The surface of bacterial signal peptidase I covered by this antibody Fv is mostly loop, with a short helical segment and parts of strands, and mixes aromatic side chains with charged ones. The structures and binding changes described here all come from computation, and none has been checked by experiment.

Target sequence: MGLLIASIFDNFETYNVPSVSMADTIVIGDKVICDESAYDDSDPQRGDLVVFFSPSDKTTKYIKRCVAIGGDVVQLAGKKLFVNGQEVLLPPTGLHRDPDVDPRRDDFGPYQVPAGSYFMLGDNRDDSYDSRYFGPVDRRLIIGKAVRVWFNFKLGRIGVPLK

Starting Fv: VH: EVQLVESGGGLVQPGGSLRLSCAASGFDIPFDEIHWVRQAPGKGLEWVAGIRAVFGKIYYADSVKGRFTISADTSKNTAYLQMNSLRAEDTAVYYCARFDFEDNYTFDYWGQGTLVTVSS VL: DIQMTQSPSSLSASVGDRVTITCRASQFISEKYLAWYQQKPGKAPKLLIYGHNNLESGVPSRFSGSGSGTDFTLTISSLQPEDFATYYCQQFRNVPWTFGQGTKVEIK

Predicted structure:
């Protein structure tokens, strides 16, 4: 009992969310629980919320959604996301707050994700620094899976599961 | 600390060639764009070319397309501007600048420039 | 191509004056793609303002930006001796990323 409980809690970390890039899935002020053992025996899958080190500086930590894995072909066309030629609704209710279609942000690819790498997008597509800019994320940079909002005192968000 | 250092400017005859270098430190070129902006003596700023090496994306102003080639060597963290078929109107101070996608969406850091003079 | 037109082309002002420089785009641009630079003779341009109204780190608070759509303004609330320079706006909405022609601020 005690060793199992300590092991479960030792694999979890909390992170404060300072940006809007995952809104409204994760909002500013959320403390997010990351399961750092989630990928010990498995790899990130499409749809996962992933915590990882920035490819560009390798020290900044981000939380983004994995939308594609190694071998996938990613394309954005007029803000719509396509993976292997099929439109993908991630997150299901997509948030596009900027009515302008900006080719540098809203068009991308087609681009084949390298083996052992992952393509990360913010849920707030119009305001996210993600793989459209810094490129794919190598497996070695992945820290864990964001699984739950632990607490946001100002917004009353407690124990909200992340999908 | 972000820093950009241009080199390779000088005097060249019309129709000649010159290669400019932009050595970057404090960030990695593959992940940010590097751009060249020039300024003819007593004139304003003119954007020339840019590269986003992580995706192999390259941009040219119409005035230099077909004559100039931008490239990057990620192992040296350096961008290059190969200038061929140079003309008198290419005489300018050439700056390299970093385009930041993360925070400001603009040229936030500039080098001190290198002078290119095209004359007979 | 998006043309950026600054007004005035030059001005003379005294220390302590309020200075206003305008930049007009030939078509609509998003505010996040408008920047202002200061350039002193013999020096590289220096970023002052990004996203039309966000002050770059280390830039004095007497500088401010405003505007929307096609009309943008740089204001210096109380001109200081170190502010005598040429000022440029630039758009990052569409390639080519064009600059305004510049506004020279001179001491008088």
């Amino acid at each position: 009992m005690g060793l199992l409980i300590a092991s479960i809690f030792d694999n979890f970390e909390t992170y404060n969310v300072p940006s809007v890039s995952m809104a409204d899935t994760i909002v500013i002020g959320d403390k997010v629980i990351c399961d750092e053992s989630a990928y010990d025996d498995s790899d990130p899958q499409r749809g996962d919320l992933v915590v990882f080190f920035s490819p560009s500086d390798k020290t900044t930590k981000y939380i983004k959604r994995c939308v594609a894995i190694g071998g996938d072909v990613v394309q954005l066309a007029g803000k719509k996301l396509f993976v292997n030629g099929q439109e993908v609704l991630l997150p299901p209710t997509g948030l596009h707050r900027d009515p302008d279609v900006d080719p540098r942000r809203d068009d991308f690819g087609p681009y084949q994700v390298p083996a052992g790498s992952y393509f990360m997008l913010g849920d707030n597509r119009d305001d996210s620094y993600d793989s459209r800019y810094f490129g794919p994320v190598d497996r070695r940079l992945i820290i864990g899976k964001a699984v739950r909002v632990w607490f946001n005192f100002k917004l009353g968000r407690i124990g909200v599961p992340l999908k | 600390e972000v820093q950009l250092v241009e080199s390779g400017g000088g005097l060249v005859q019309p129709g000649g060639s010159l290669r400019l270098s932009c050595a970057a430190s404090g960030f990695d070129i593959p992940f940010d764009e590097i751009h060249w902006v020039r300024q003819a003596p007593g004139k304003g700023l003119e954007w020339v070319a840019g590269i986003r090496a992580v995706f192999g994306k390259i941009y040219y102003a119409d005035s230099v397309k077909g004559r100039f080639t931008i490239s990057a060597d990620t192992s040296k963290n350096t961008a290059y501007l190969q200038m061929n078929s140079l003309r008198a109107e290419d005489t300018a101070v050439y700056y390299c600048a970093r385009f930041d996608f993360e925070d400001n969406y603009t040229f936030d850091y500039w080098g001190q420039g290198t002078l290119v003079t095209v004359s007979s | 191509d998006i043309q950026m037109t600054q007004s005035p082309s030059s001005l003379s002002a005294s220390v302590g004056d309020r200075v206003t420089i305008t930049c007009r785009a030939s078509q609509f641009i998003s505010e996040k793609y408008l920047a202002w630079y200061q350039q002193k003779p013999g020096k590289a341009p220096k970023l002052l303002i990004y996203g039309h109204n966000n002050l770059e780190s280390g830039v004095p608070s007497r500088f401010s930006g405003s505007g929307s759509g096609t009309d943008f303004t740089l204001t210096i609330s109380s001109l200081q001796p170190e502010d005598f320079a040429t000022y440029y706006c630039q758009q990052f909405r569409n390639v080519p990323w064009t600059f305004g022609q510049g506004t020279k601020v001179e001491i008088k």

Residues are numbered sequentially along each chain, not by an antibody scheme. Each mutant is built on, and compared with, the running best, which is initially the starting Fv.

Heavy-chain Glu33→Asp + heavy-chain Glu102→Pro + light-chain Arg93→Met is predicted to bind far worse. Originally, Glu33 forms a salt bridge with target Arg104, Glu102 hydrogen-bonds to target Tyr62, and Arg93 pairs with target Asp100. The mutant cannot be placed reliably on the target, perhaps because it shortens or removes these polar anchors all at once.

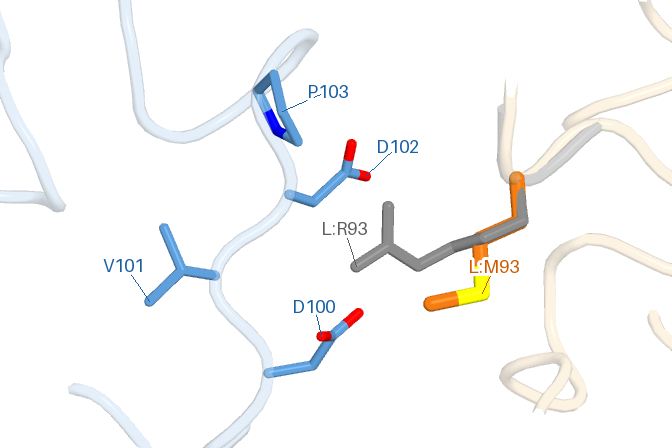
Light-chain Arg93→Met, overlaid on the earlier pose near target Asp100, Val101 and Asp102, with the old side chain gray, the new one orange and target residues blue. Dashes in these pictures mark polar contacts in a single prediction; the text follows the consensus of the predictions, so the two can differ.

Heavy-chain Phe55→Leu + heavy-chain Phe101→Leu + light-chain Trp97→Phe is expected to enhance affinity. Leu55, in CDR-H2, stays against target Phe108, Tyr111 and Gly135 but gives up Arg132 and Tyr133. Leu101, in CDR-H3, retains only target Tyr133, while Phe97 still rests on target Arg104. Heavy-chain Lys57 newly meets target Phe108. Smaller hydrophobic side chains may fit more comfortably, although the contacts alone do not explain the gain. This mutant becomes the running best.

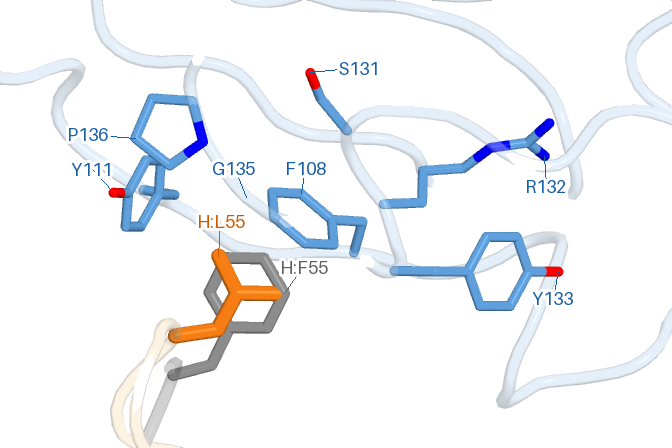
Heavy-chain Phe55→Leu beside target Phe108, Tyr111, Tyr133 and Gly135.

With heavy-chain Leu55→Ile + light-chain Phe28→Leu + light-chain Ser30→Ala, predicted affinity falls sharply. Ile55 loses target Gly135, and the contacts of heavy-chain Lys57 with target Phe108 and light-chain Arg93 with target Asp100 disappear. The two CDR-L1 positions hardly engage the target before or after. Isoleucine branches nearer the backbone than leucine and may fit less well, but the swap is not tested alone.

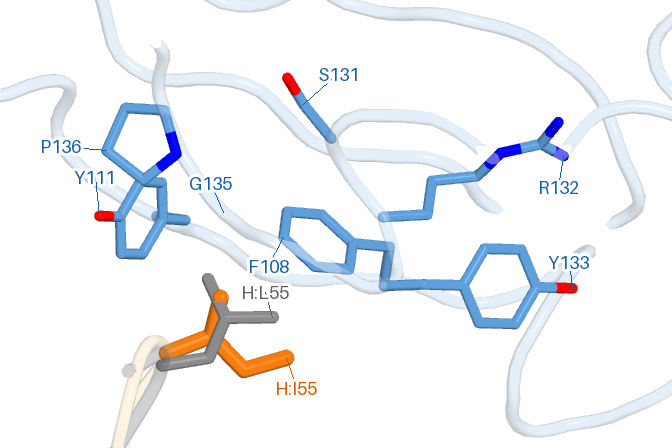
Heavy-chain Leu55→Ile beside target Phe108, Tyr111 and Gly135.

Heavy-chain Glu33→Asp + heavy-chain Glu102→Met + light-chain Arg93→Glu is expected to be a much weaker binder. No dependable model of the complex emerges. Methionine cannot reproduce the glutamate's hydrogen bond to target Tyr62, and Glu93 would put negative charge next to target Asp100, plausibly turning attraction into repulsion.

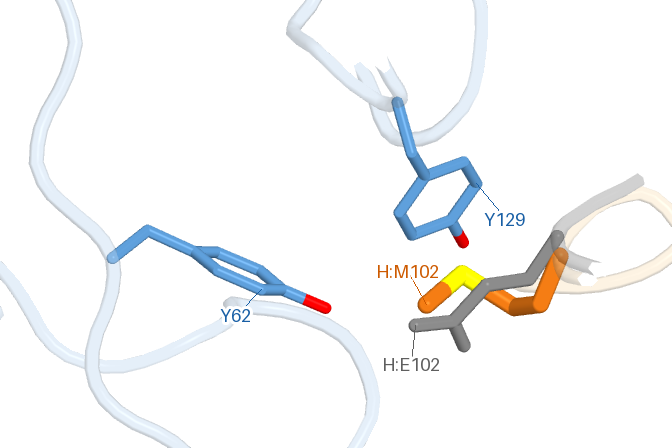
Heavy-chain Glu102→Met, overlaid on the earlier pose near target Tyr62 and Tyr129.

Heavy-chain Glu102→Trp + light-chain Tyr33→Asn is predicted to diminish binding. Trp102 lies against target Asp127, Ser128, Tyr129 and Tyr133 but lacks the bond to Tyr62, and the shorter Asn33 loses the tyrosine's hydrogen bond to target Asp102. The Fv shifts, carrying heavy-chain Phe31 from target Pro55, Ser56 and Phe134 to Phe108, Tyr111 and Gly135. The added packing apparently does not make up for the lost hydrogen bonds.

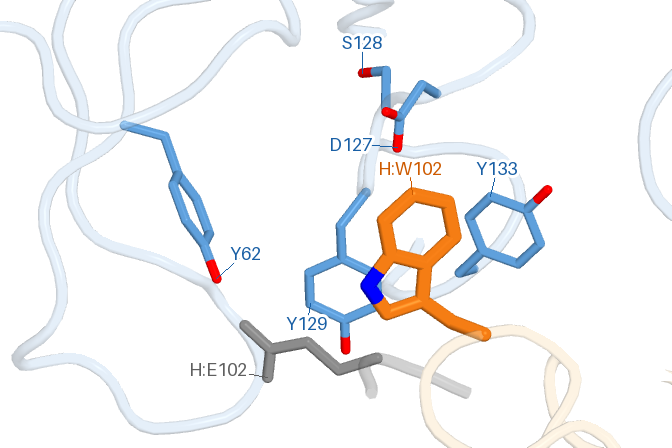
Heavy-chain Glu102→Trp with target Tyr62, Asp127, Ser128, Tyr129 and Tyr133.

Predicted affinity falls steeply for heavy-chain Phe31→Leu + heavy-chain Tyr59→Ser. Phe31, in CDR-H1, had nestled against target Pro55, Ser56 and Phe134, whereas Tyr59 had no consistent partner. The mutant's placement is uncertain. Leucine may be a poor substitute for a flat ring here, though Tyr59 could also matter by supporting its own loop.

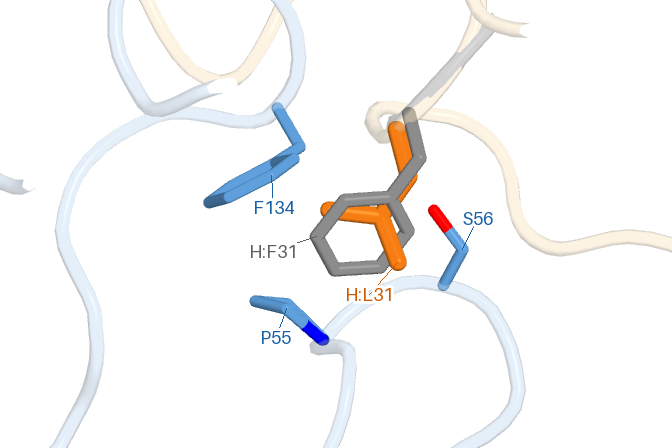
Heavy-chain Phe31→Leu beside target Pro55, Ser56 and Phe134.

Heavy-chain Tyr59→Ile + heavy-chain Leu101→Lys + light-chain Phe28→Gly is expected to reduce affinity greatly, and yields no trustworthy binding mode. Of the replaced residues, only Leu101 had a stable target contact, with Tyr133. Lysine there would bring positive charge near target Arg104, and Gly28 might loosen CDR-L1.

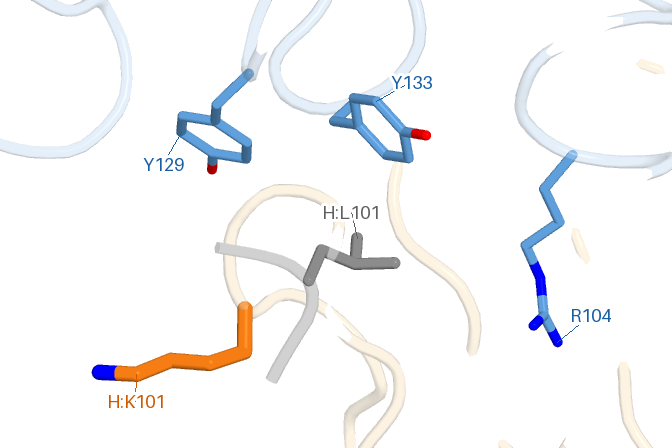
Heavy-chain Leu101→Lys near target Arg104, Tyr129 and Tyr133.

Heavy-chain Glu33→Asp + heavy-chain Glu102→Trp is predicted to bind much worse. Its position on the target is unresolved, as with the other Asp33 mutants, whereas Trp102 previously allowed a shifted complex. This suggests that aspartate, one methylene shorter than glutamate, reaches target Arg104 poorly, although Asp33 always appears alongside a swap of heavy-chain Glu102.

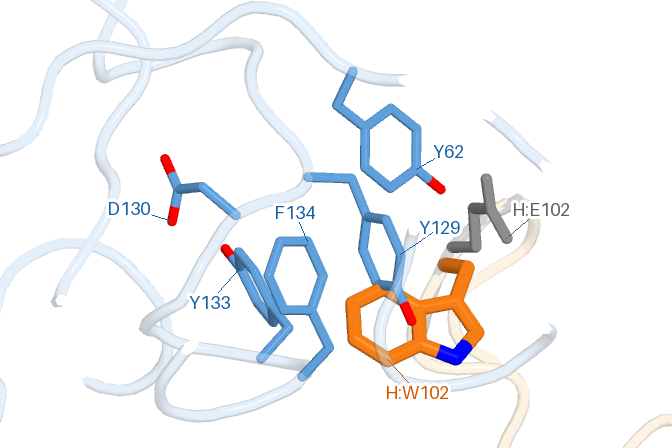
Heavy-chain Glu102→Trp, overlaid on the earlier pose near target Tyr62, Tyr129 and Tyr133.

For heavy-chain Val54→Ile + light-chain Ser30→Glu + light-chain Arg93→Gly, predicted affinity falls a long way. Val54 had fitted against target Phe134 and Gly135, and Arg93 had bound target Asp100 and the Val101 backbone. The new complex cannot be modelled with confidence. Removing a positive charge and adding a negative one near target aspartates is a likely cost, and Ile54 may add crowding.

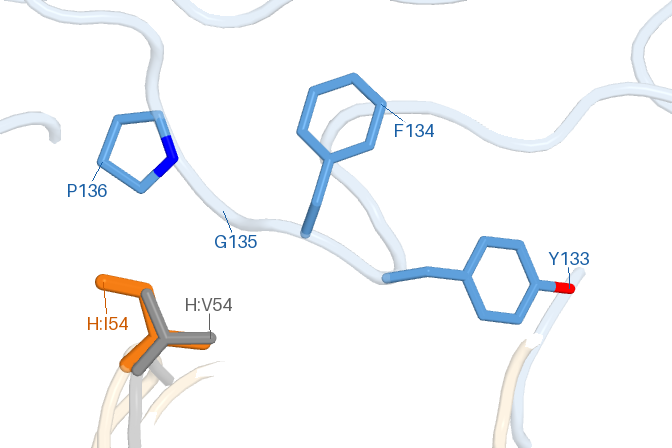
Heavy-chain Val54→Ile beside target Phe134 and Gly135.

Heavy-chain Phe31→Tyr + light-chain Ser30→Asn is predicted to boost binding. Tyr31 preserves the ring's packing with target Pro55, Ser56 and Phe134, and Asn30 just grazes target Asp98. Elsewhere, heavy-chain Tyr59 gains a hydrogen bond to target Arg104, light-chain Asn94 meets target Pro103, and light-chain Arg93 moves its salt bridge from target Asp100 to Asp102. The benefit may lie in these indirect adjustments, and both swaps enter the running best.

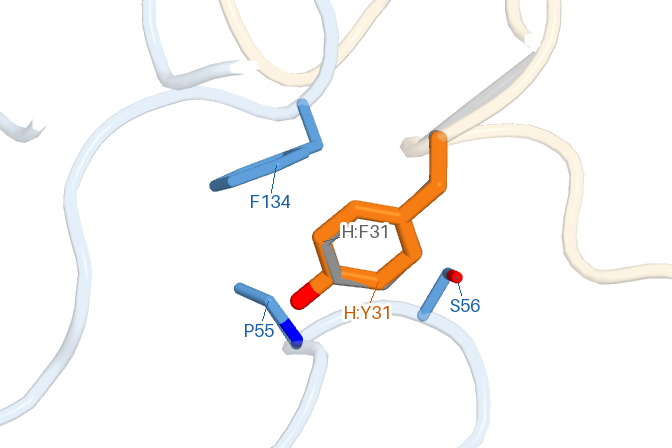
Heavy-chain Phe31→Tyr beside target Pro55, Ser56 and Phe134.

Heavy-chain Tyr31→Gln + light-chain Asn30→Arg is expected to be a weaker binder. Arg30 forms salt bridges with target Asp98 and Asp100, but Gln31 keeps only target Pro55 and Ser56, and both it and heavy-chain Val54 lose target Phe134. Packing around that ring may be worth more than the new charge pairs.

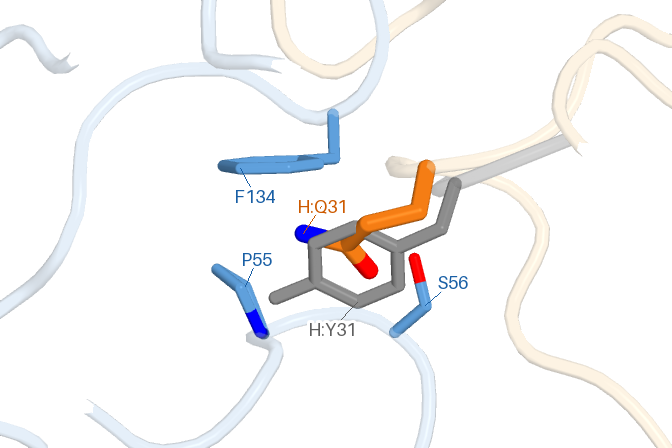
Heavy-chain Tyr31→Gln beside target Pro55, Ser56 and Phe134.

Heavy-chain Arg52→Leu + heavy-chain Tyr105→Trp + light-chain Phe92→Leu is predicted to bind better. Arg52 had hydrogen-bonded to the target Arg132 backbone and lain against Tyr133, but sat close to the like-charged Arg104. Leu52 removes that charge and only brushes Tyr133. Trp105 reaches target Arg104 and Tyr133, which the smaller tyrosine did not steadily contact, and position 92 stays uninvolved. Reduced repulsion and new aromatic packing may both contribute. The running best takes on all three swaps.

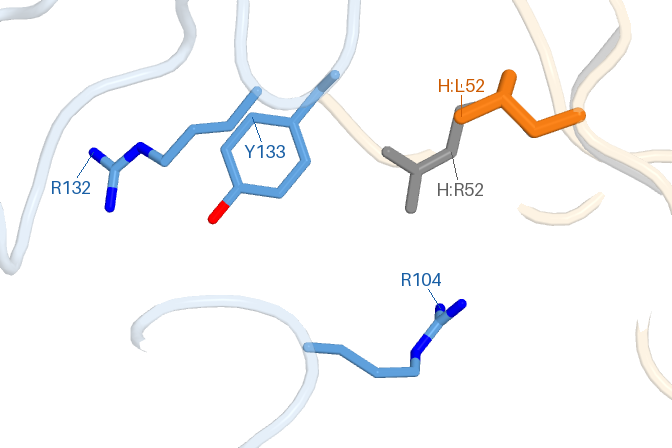
Heavy-chain Arg52→Leu near target Arg104, Arg132 and Tyr133.

Heavy-chain Tyr59→Arg + light-chain Tyr33→Phe + light-chain Phe97→Leu is expected to reduce affinity substantially. Phe33 still lies against target Asp102 but has no hydroxyl to bond with it. Leu97 scarcely reaches target Arg104, Arg59 loses the tyrosine's by now marginal contact with that residue, and light-chain Arg93 leaves target Pro103. The missing hydrogen bond and thinner cover over Arg104 are both plausible causes.

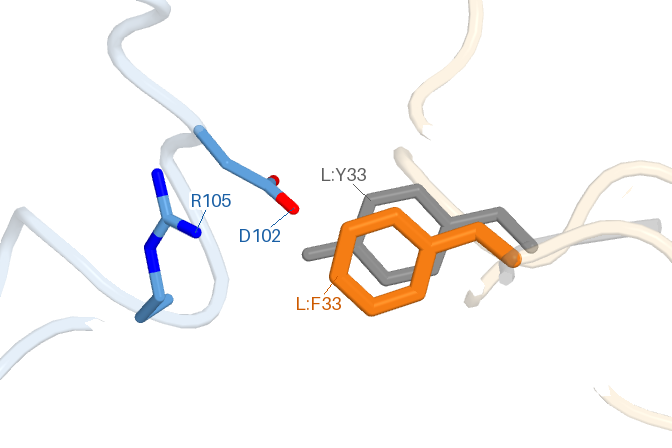
Light-chain Tyr33→Phe near target Asp102 and Arg105.

With heavy-chain Tyr31→Lys + heavy-chain Val54→Asp + light-chain Phe28→Glu, predicted affinity falls. Lys31 and Asp54 abandon the patch around target Phe134, which probably suits charged groups poorly, and Glu28 loses a faint contact with target Asp100. The Fv repositions, so that heavy-chain Lys57 bonds to the backbones of target Arg104 and Arg132 while light-chain Tyr33 releases target Asp102. The running best is unchanged.

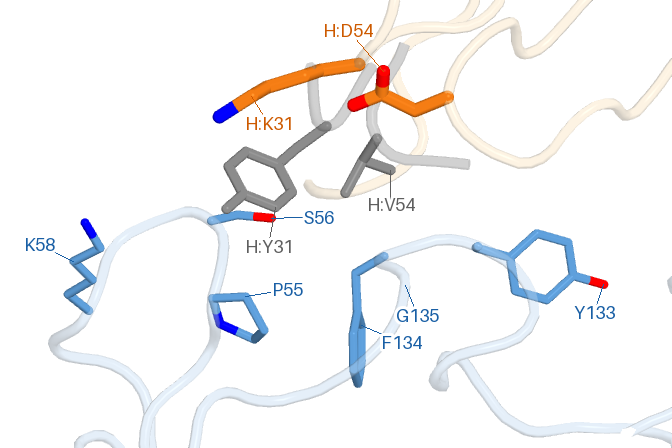
Heavy-chain Tyr31→Lys + Val54→Asp near target Pro55, Ser56, Lys58, Phe134 and Gly135.

The best design overall carries heavy-chain Phe31→Tyr + Arg52→Leu + Phe55→Leu + Phe101→Leu + Tyr105→Trp and light-chain Ser30→Asn + Phe92→Leu + Trp97→Phe. It is predicted to bind far better than the starting Fv, with a confidently modelled interface.

Final Fv: VH: EVQLVESGGGLVQPGGSLRLSCAASGFDIPYDEIHWVRQAPGKGLEWVAGILAVLGKIYYADSVKGRFTISADTSKNTAYLQMNSLRAEDTAVYYCARFDLEDNWTFDYWGQGTLVTVSS VL: DIQMTQSPSSLSASVGDRVTITCRASQFINEKYLAWYQQKPGKAPKLLIYGHNNLESGVPSRFSGSGSGTDFTLTISSLQPEDFATYYCQQLRNVPFTFGQGTKVEIK

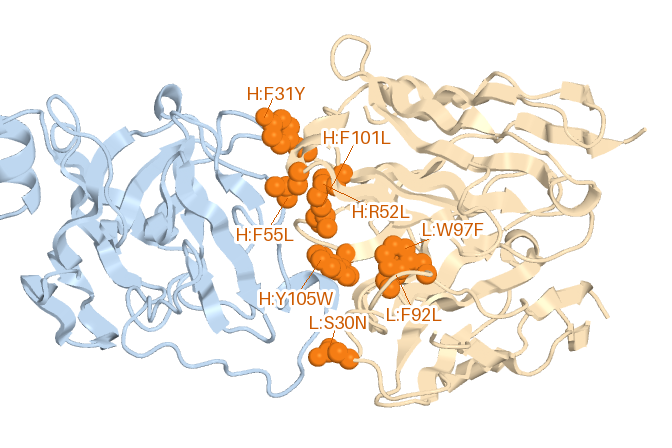
The final complex, with the target pale blue, the Fv pale orange and side chains that differ from the start as orange spheres.

Because the swaps come in groups, the preferences at individual positions are inferences. On the target's nonpolar side, the predictions favor an aromatic ring at heavy-chain 31 against Pro55, Ser56 and Phe134, valine at heavy-chain 54 against Phe134 and Gly135, and leucines at heavy-chain 55 and 101 against Phe108, Tyr111 and Tyr133. Around target Arg104, they favor heavy-chain Glu33 as a salt-bridge partner, the rings of heavy-chain Trp105 and light-chain Phe97, and a neutral residue at heavy-chain 52. Target Tyr62 is served by the hydrogen bond from heavy-chain Glu102, and target Asp102 by the hydroxyl of light-chain Tyr33 and the charge of light-chain Arg93. The predictions disfavor shortening or removing these polar anchors, placing charge on the nonpolar patches, and giving up packing on target Phe134 in exchange for extra salt bridges.